# A helical minibinder against a SpoVT-AbrB domain protein

The starting design is a helical minibinder of 70 residues, modelled with its second and third helices lying against a largely helical face of the SpoVT-AbrB domain-containing protein from Sphingomonas guangdongensis. All structures and binding effects here come from calculation, not experiment.

Target sequence: MIEGAWTEAVAVSSKERVTLPAAVRARLSWFGKATDEGLLATLDPQGRSELSAWTTSGSRAVGDVAQRLEAAAPDDRDDLAIAAMDRYMRLAVEPPARLALPFGLAVHLDAVEGGVVRIVVSSSRLWLWSERQWQARRMDRIDLLTGSAN

Starting design: MDEEERELIEKMLEKMEELEDDDEERKFLRDIMEAALKYYEEYGDFSTALNFFRDILEAYEERRREERRR

Computed backbone of the complex, before any changes:
């Protein structure tokens, strides 16, 4: 089904700031409500990040991580905590939609001291890619018959 | 690490000491703080490390309040 999926490449400033285009708020009803409490960035191994509302996805992710850290053997906590910080990052949203990228997210998006990120909105979800990774995976998207799309 | 970052870390350590009462609980919170500081030192990402510790501590506080209600 064609559902009005949307994508745009956007510049990241030298201070690792990116402004999400107005189309993001227009296509995602949840986004406007999320600006006061911020966003969760969930980084994945394929070089993209999903942005979601902190009040739901963020608080759940932290709760799950906290439970895992409490249950883990003391010797394993260091690695688990580091993995959690590599995977989950909290973002503040400066109105109307300006994001300051934590350094780890800027590294993930190939945008340290500036760069280009690819914003993707699809099925009510918001994704960021480095433009480099987005273009490198062009053939994968063309050949996609397996349902492993973002 | 600049002075502002040092002050925030010291404040977080003070809050941590106020929250825990036994050796096992104290070690858990210190393990989390040490992991966050290690992350900051390795990657230079203070905001992610600070947010992580703060968010875990808040989740811990909430769970502790629920358990004391029993």
């Amino acid at each position: 089904m064609i559902e009005g999926a949307w994508t745009e490449a956007v510049a990241v400033s030298s201070k690792e700031r990116v402004t999400l285009p107005a189309a993001v708020r227009a296509r995602l009803s949840w986004f406007g409500k999320a600006t006061d409490e911020g966003l969760l960035a969930t980084l994945d191994p394929q070089g993209r990040s999903e942005l979601s509302a902190w009040t739901t996805s963020g608080s759940r992710a932290v709760g799950d991580v906290a439970q895992r850290l409490e249950a883990a053997a003391p010797d394993d906590r260091d690695d688990l905590a580091i993995a959690a910080m590599d995977r989950y990052m909290r973002l503040a949203v400066e109105p109307p939609a300006r994001l300051a990228l934590p350094f780890g997210l800027a590294v993930h998006l190939d945008a340290v001291e500036g760069g280009v990120v690819r914003i993707v909105v699809s099925s009510s979800r918001l994704w960021l890619w480095s433009e480099r990774q987005w273009q490198a995976r062009r053939m994968d998207r063309i050949d996609l018959l397996t349902g492993s799309a973002n | 690490m600049d002075e502002e970052e040092r002050e925030l870390i010291e404040k977080m350590l003070e809050k941590m000491e106020e929250l825990e009462d036994d050796d096992e609980e104290r070690k858990f919170l210190r393990d989390i703080m040490e992991a966050a500081l290690k992350y900051y030192e390795e990657y230079g990402d203070f905001s992610t490390a600070l947010n992580f510790f703060r968010d875990i501590l808040e989740a811990y506080e909430e769970r502790r309040r629920e358990e004391r209600r029993r």

From helix 2, binder F28 and I32 rest on target L69, and binder Y39 lies across target I82, M85 and D86. From helix 3, binder T48, F52 and I56 cover a hydrophobic patch that includes target V65, L69, A81 and M85. Binder D45, in the connecting loop, hydrogen-bonds to the target backbone at F103 and G104. Salt bridges surround the patch, joining binder D31, K38, D55 and R63 to target R77, D78, R90 and E70, respectively.

Each candidate is built on, and compared with, the best design so far, called the working design. Substitutions always refer to the binder.

## F52->L

F52->L underperforms the starting design in silico by a wide margin. The phenylalanine sits against target L69, A81 and M85, and with leucine there is no reliable bound model. Leucine is still hydrophobic, so the patch probably needs the ring's size and flat shape.

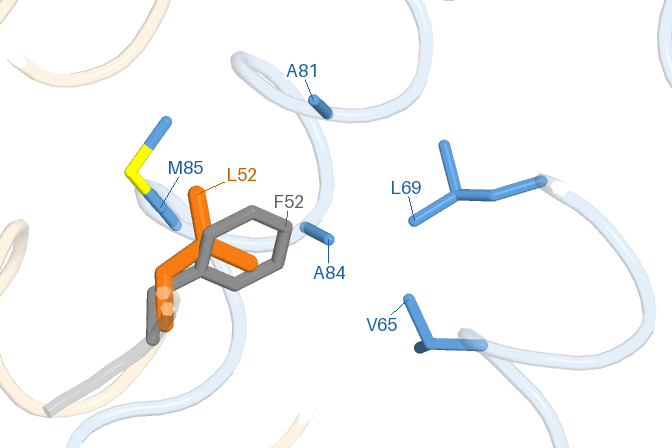
F52->L laid onto the earlier pose near target L69, A81 and M85, with the old side chain gray, the new one orange and target residues blue. Each close-up shows one of several predicted models, with close polar atoms joined by dashes; the text goes by what most predictions agree on, which may be fewer bonds.

## A59->H

A59->H is predicted to be advantageous and becomes the working design. On helix 3, alanine only grazes target V62 and A66, whereas histidine settles against both, plausibly filling spare room. Binder F52 also reaches target V65 and binder Y60 hydrogen-bonds to target E70, while binder I56 leaves target V65 and L69 and binder Y39 loses its backbone hydrogen bond.

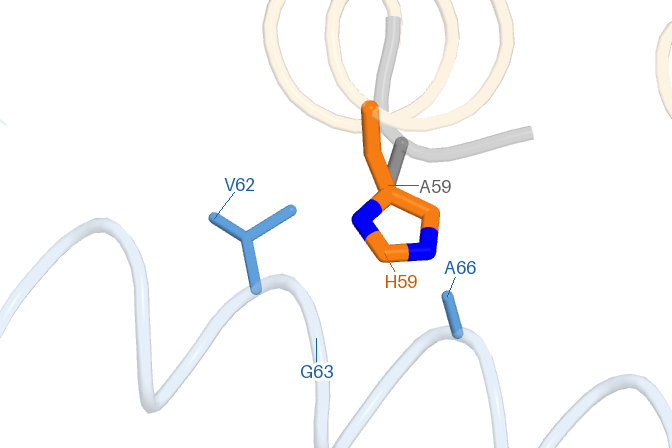
A59->H with target V62, G63 and A66.

## I32->V + N51->W + H59->Y

The candidate I32->V + N51->W + H59->Y underperforms in silico. The shorter valine nearly loses target L69, tryptophan lies on target R90 as asparagine did, and tyrosine trades target V62 for G63 while keeping A66. Looser hydrophobic packing may be the cost, but no single substitution can be blamed.

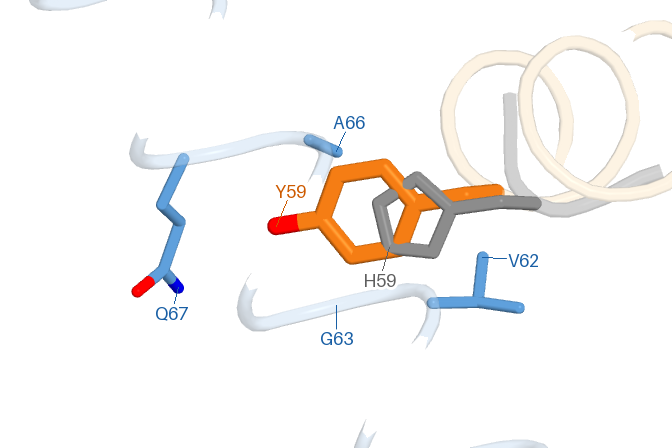
H59->Y with target V62, G63, A66 and Q67.

## F28->L + F52->E + R63->K

F28->L + F52->E + R63->K is predicted to be severely damaging, and yields no trustworthy complex. Binder F28 had covered target L69, E70 and R77, and binder R63 had paired with target E70. The likeliest culprit is glutamate at 52, a charge where the ring had met target V65, A81, A84 and M85, though its effect is not isolated.

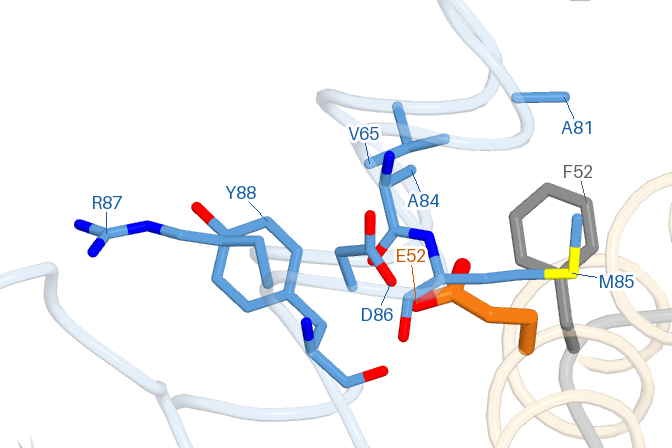
F52->E laid onto the earlier pose, near target V65, A81, A84 and M85.

## A49->L + H59->W + R63->H

In silico, A49->L + H59->W + R63->H underperforms badly. Leucine loses alanine's slight touch on target M85, while tryptophan spreads beyond target V62 and A66 to G63, Q67 and E70. Histidine 63 gives up the salt bridge to target E70, and binder Y60 loses that residue too. The broader footprint at 59 may not make up for those polar losses.

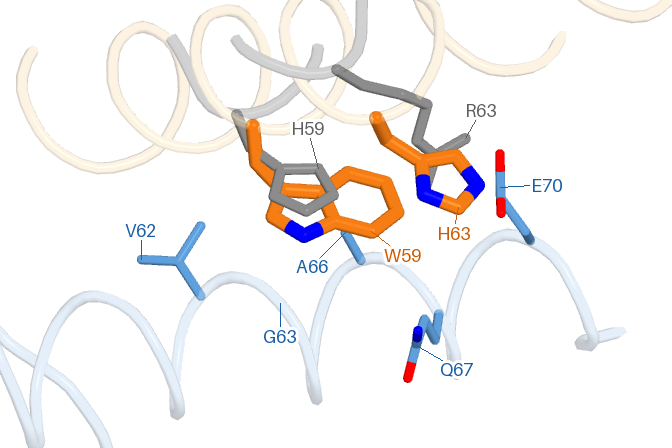
H59->W + R63->H with target V62, G63, A66, Q67 and E70.

## H59->A + Y60->E + R63->K

H59->A + Y60->E + R63->K is predicted to be damaging. Alanine retreats to a faint contact with target V62, and glutamate replaces a hydrogen bond to target E70 with a nearby like charge. Lysine keeps the salt bridge. The reversal at 59 is a natural suspect, since histidine had improved on alanine.

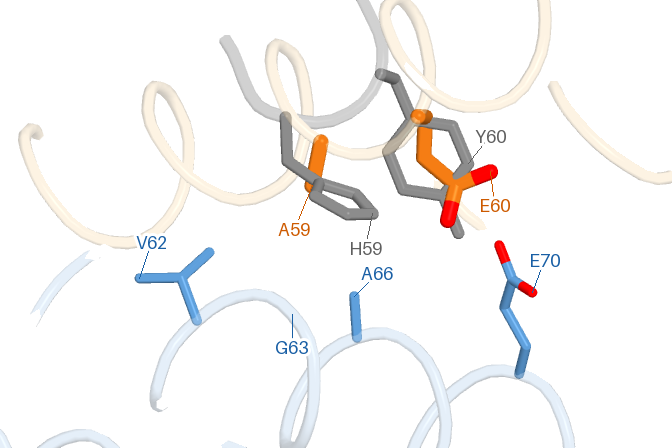
Y60->E + H59->A with target V62, G63, A66 and E70.

## E42->M

E42->M is predicted to be tolerated, with no clear gain, and is not kept. The glutamate on helix 2 has no lasting target contact, while methionine reaches target I82. Extra packing at this edge appears to add little.

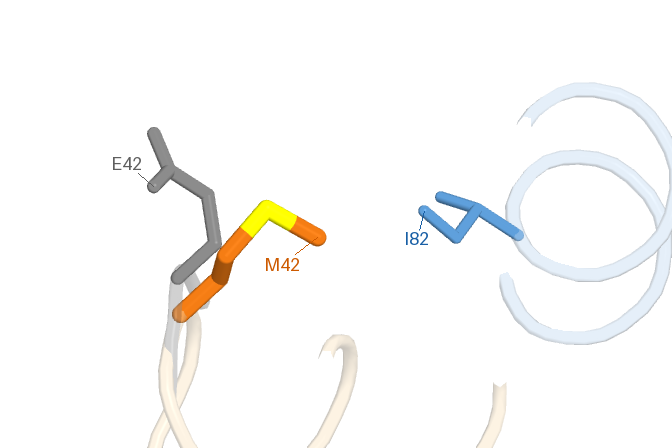
E42->M with target I82.

## A35->L + Y39->K + F52->V

With A35->L + Y39->K + F52->V, the design underperforms sharply in silico and its placement becomes uncertain. All the original residues face target M85. Leucine may crowd the space near target D78 and A81, lysine removes the ring that lay on target I82 and hydrogen-bonded to D86, and valine is much smaller than phenylalanine. Any of these could be responsible.

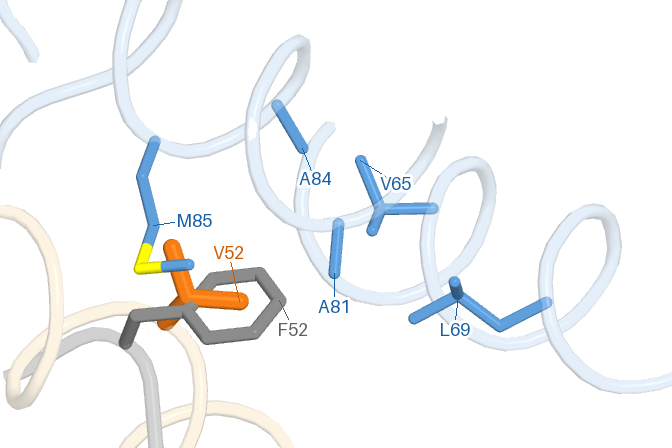
F52->V laid onto the earlier pose, near target V65, L69, A81 and M85.

## Y60->E

On its own, Y60->E performs about as well as the working design in silico and is not adopted. Tyrosine's packing and hydrogen bond with target E70 give way to a like charge, while binder Y39 regains its hydrogen bond to the target M85 backbone. The tyrosine's contacts seem dispensable, perhaps because water screens the charges here.

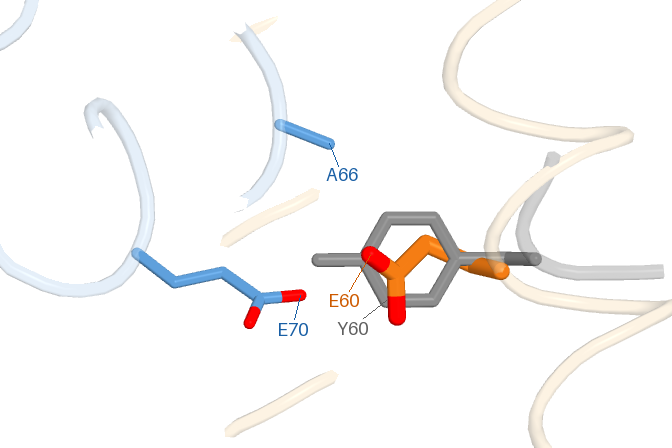
Y60->E with target A66 and E70.

## D55->E

D55->E is predicted to be strongly damaging. Both acids on helix 3 lie against target W54 and V62 and form a salt bridge with target R90, so the contacts do not explain the drop. The extra methylene may strain a closely fitted site.

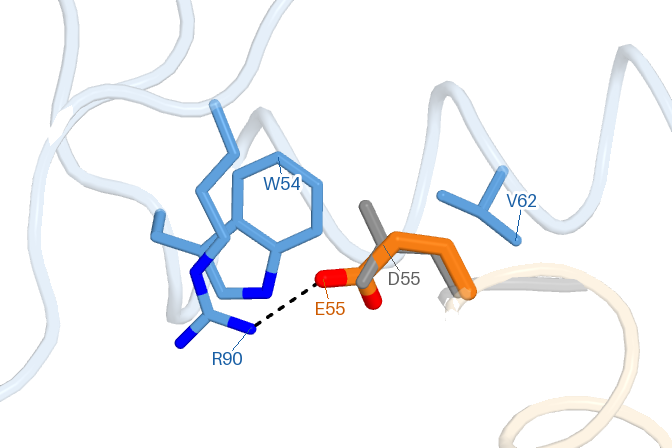
D55->E with target W54, V62 and R90.

## Y39->K + T48->Y + D55->W

Y39->K + T48->Y + D55->W falls far short in silico, with no dependable binding mode. It removes the tyrosine over target I82, M85 and D86, puts a large ring where threonine fitted against target M85 and M89, and takes away the charge partner of target R90. Their shares cannot be separated.

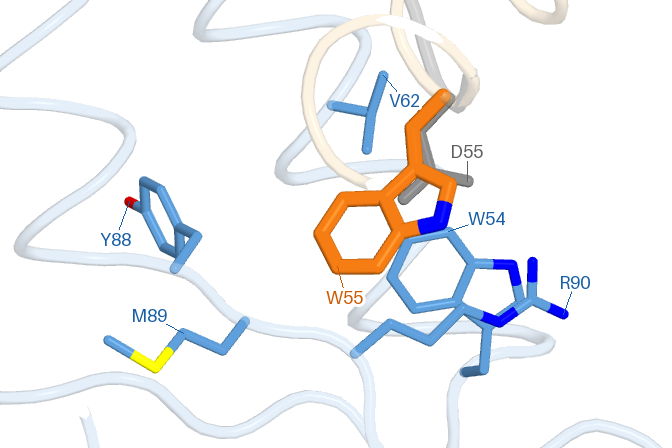
D55->W with target W54, V62, Y88, M89 and R90.

## D45->M + E58->Q + Y60->H

Heavy damage is predicted for D45->M + E58->Q + Y60->H, whose position on the target is unresolved. Binder E58 only brushed target R90, and binder Y60 has already proved replaceable in the model. Suspicion falls on the loop aspartate, which sat on target P102 and F103 and hydrogen-bonded to the G104 backbone, something a methionine side chain does poorly.

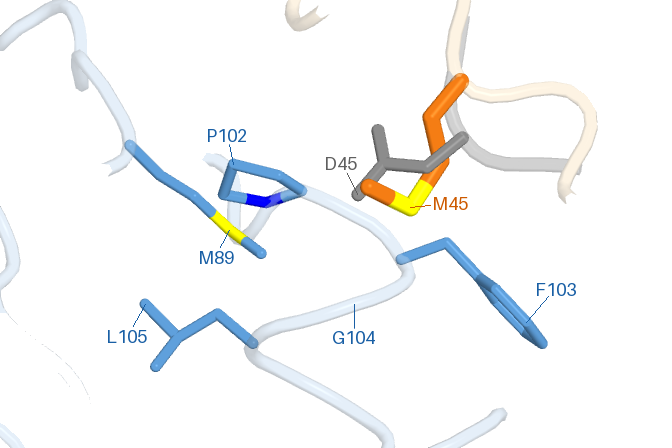
D45->M with target M89, P102, F103 and G104.

## T48->S

T48->S underperforms in silico. Threonine, early in helix 3, nestles against target M85 and M89, whereas serine only skims target P102. Binder D45 also slips off target P102, and binder N51 off target R90. Threonine's methyl group probably helps seat this end of the helix.

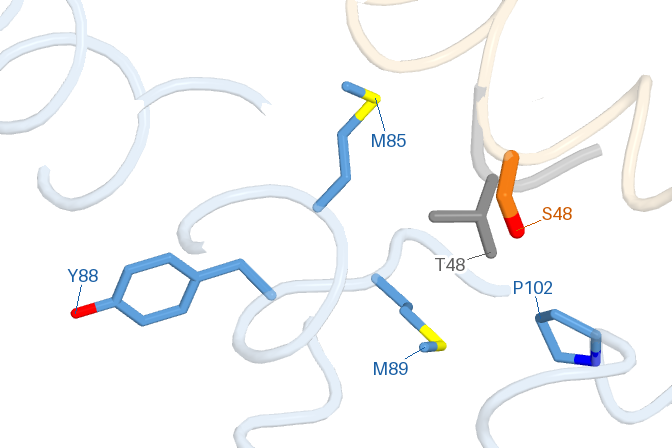
T48->S with target M85, Y88, M89 and P102.

## F46->Y + R54->Y + Y60->E

F46->Y + R54->Y + Y60->E outperforms the working design in silico and replaces it. Positions 46 and 54 on helix 3 make no steady target contact before or after, and glutamate 60 lies against target E70 despite the like charge. Binder D31 and K38 gain packing on target R77 and D78, and binder Y39 recovers its backbone hydrogen bond.

Since Y60->E alone was neutral, the new tyrosines probably contribute, alone or in combination with it. They may steady the binder's fold, but the contacts do not establish this.

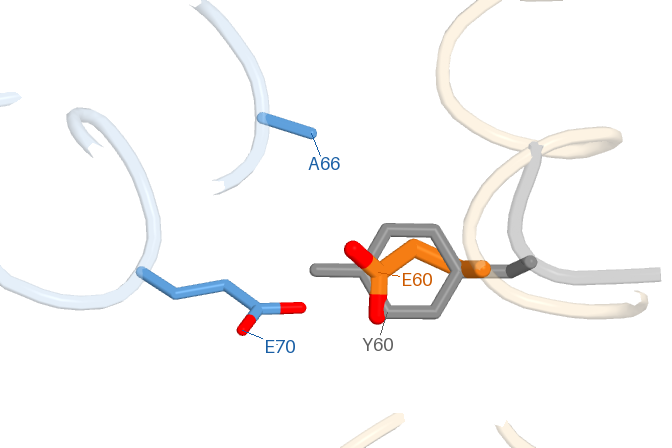
Y60->E with target A66 and E70.

## R63->K

R63->K is predicted to be tolerated without benefit, so arginine stays. Lysine preserves the salt bridge with target E70, suggesting that either positive side chain serves.

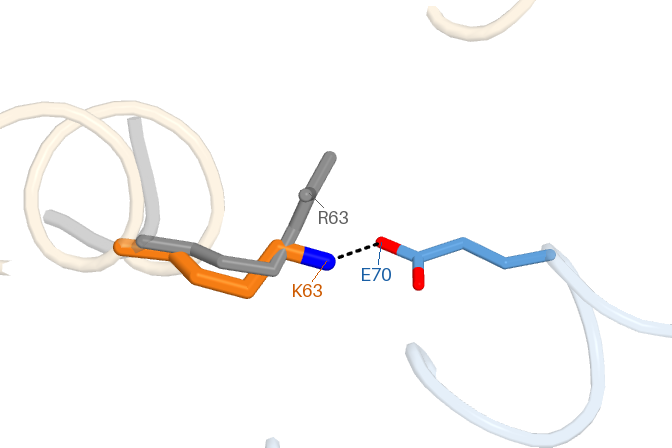
R63->K with target E70.

## R30->K

The model rates R30->K as highly damaging and finds no convincing bound arrangement. The arginine on helix 2 has no persistent target contact and the charge is conserved, so the interface offers no explanation.

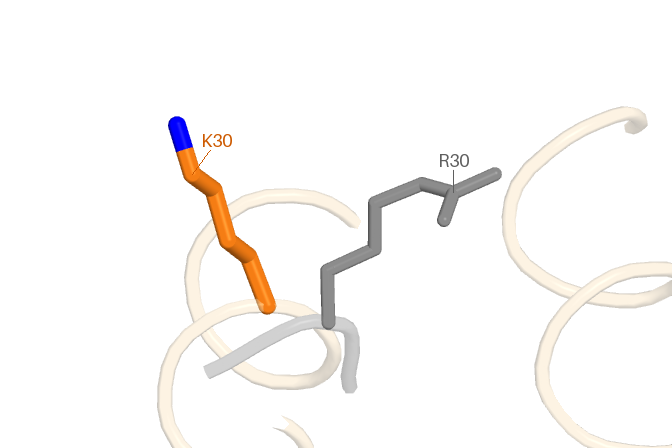
R30->K, with no target residue close enough to draw.

## R69->G

R69->G makes little difference in silico and is set aside. Neither residue engages the target from the end of helix 3, and binder F52's loss of contact with target A84 carries no evident cost.

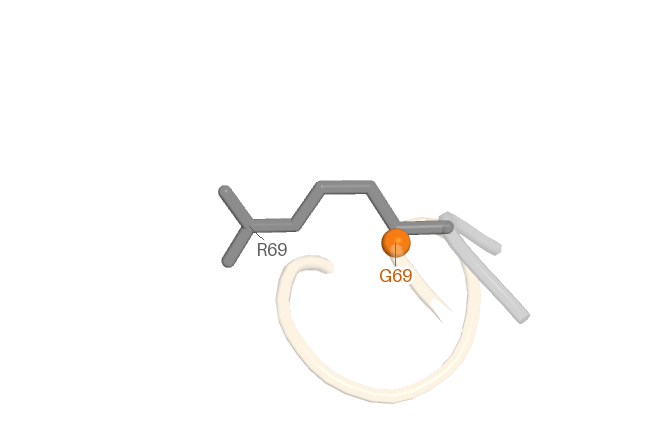
R69->G, with no target residue near enough to show.

## K27->A + R30->K + R63->K

K27->A + R30->K + R63->K is predicted to be tolerated, leaving the working design in place. Positions 27 and 30 stay clear of the target, and lysine 63 still pairs with target E70. R30->K does no apparent harm in this company, so its earlier result may reflect context or a fragile prediction.

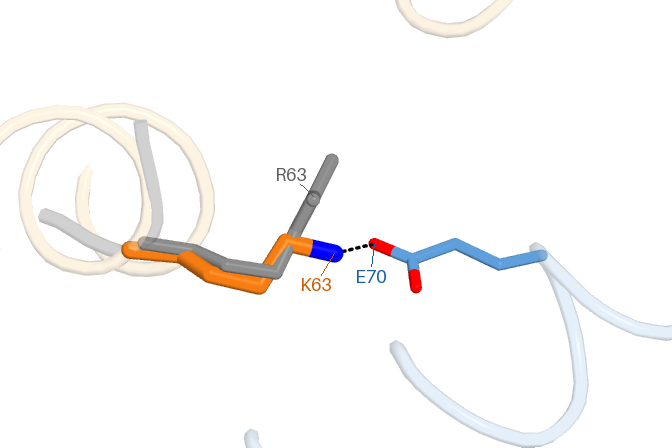
R63->K with target E70.

## What the target wants

The best design carries F46->Y + R54->Y + A59->H + Y60->E. It far outperforms the start in silico, with a confidently modelled interface.

Final design: MDEEERELIEKMLEKMEELEDDDEERKFLRDIMEAALKYYEEYGDYSTALNFFYDILEHEEERRREERRR

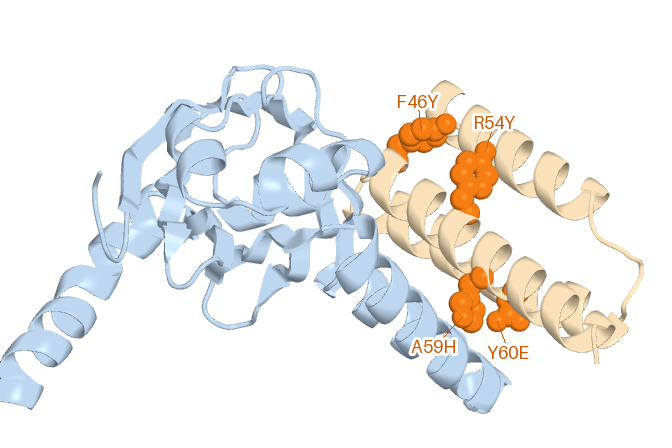
The final complex, with the target pale blue, the binder pale orange and the side chains that differ from the start as orange spheres.

The predictions favor close-fitting side chains on the target's hydrophobic patch: phenylalanine at binder 52 over target V65, A81, A84 and M85, threonine at 48 against target M85 and M89, and histidine at 59 on target V62 and A66. At the rim, they favor aspartate at binder 55 for target R90, and accept arginine or lysine at 63 for target E70.

Binder F28, I32, Y39 and D45 look worth keeping, though they were changed only alongside other residues. The salt bridges from binder D31 and K38 persist but are untested. The tyrosines at binder 46 and 54 are favored as part of a set, while positions 42, 60 and 69 allow some freedom.

The changes to avoid, by these predictions, are shrinking binder 48 or 52 and lengthening the acid at 55. Charge at 52 and larger rings at 59 appear only in underperforming combinations, and extra contacts alone do not guarantee better predicted binding.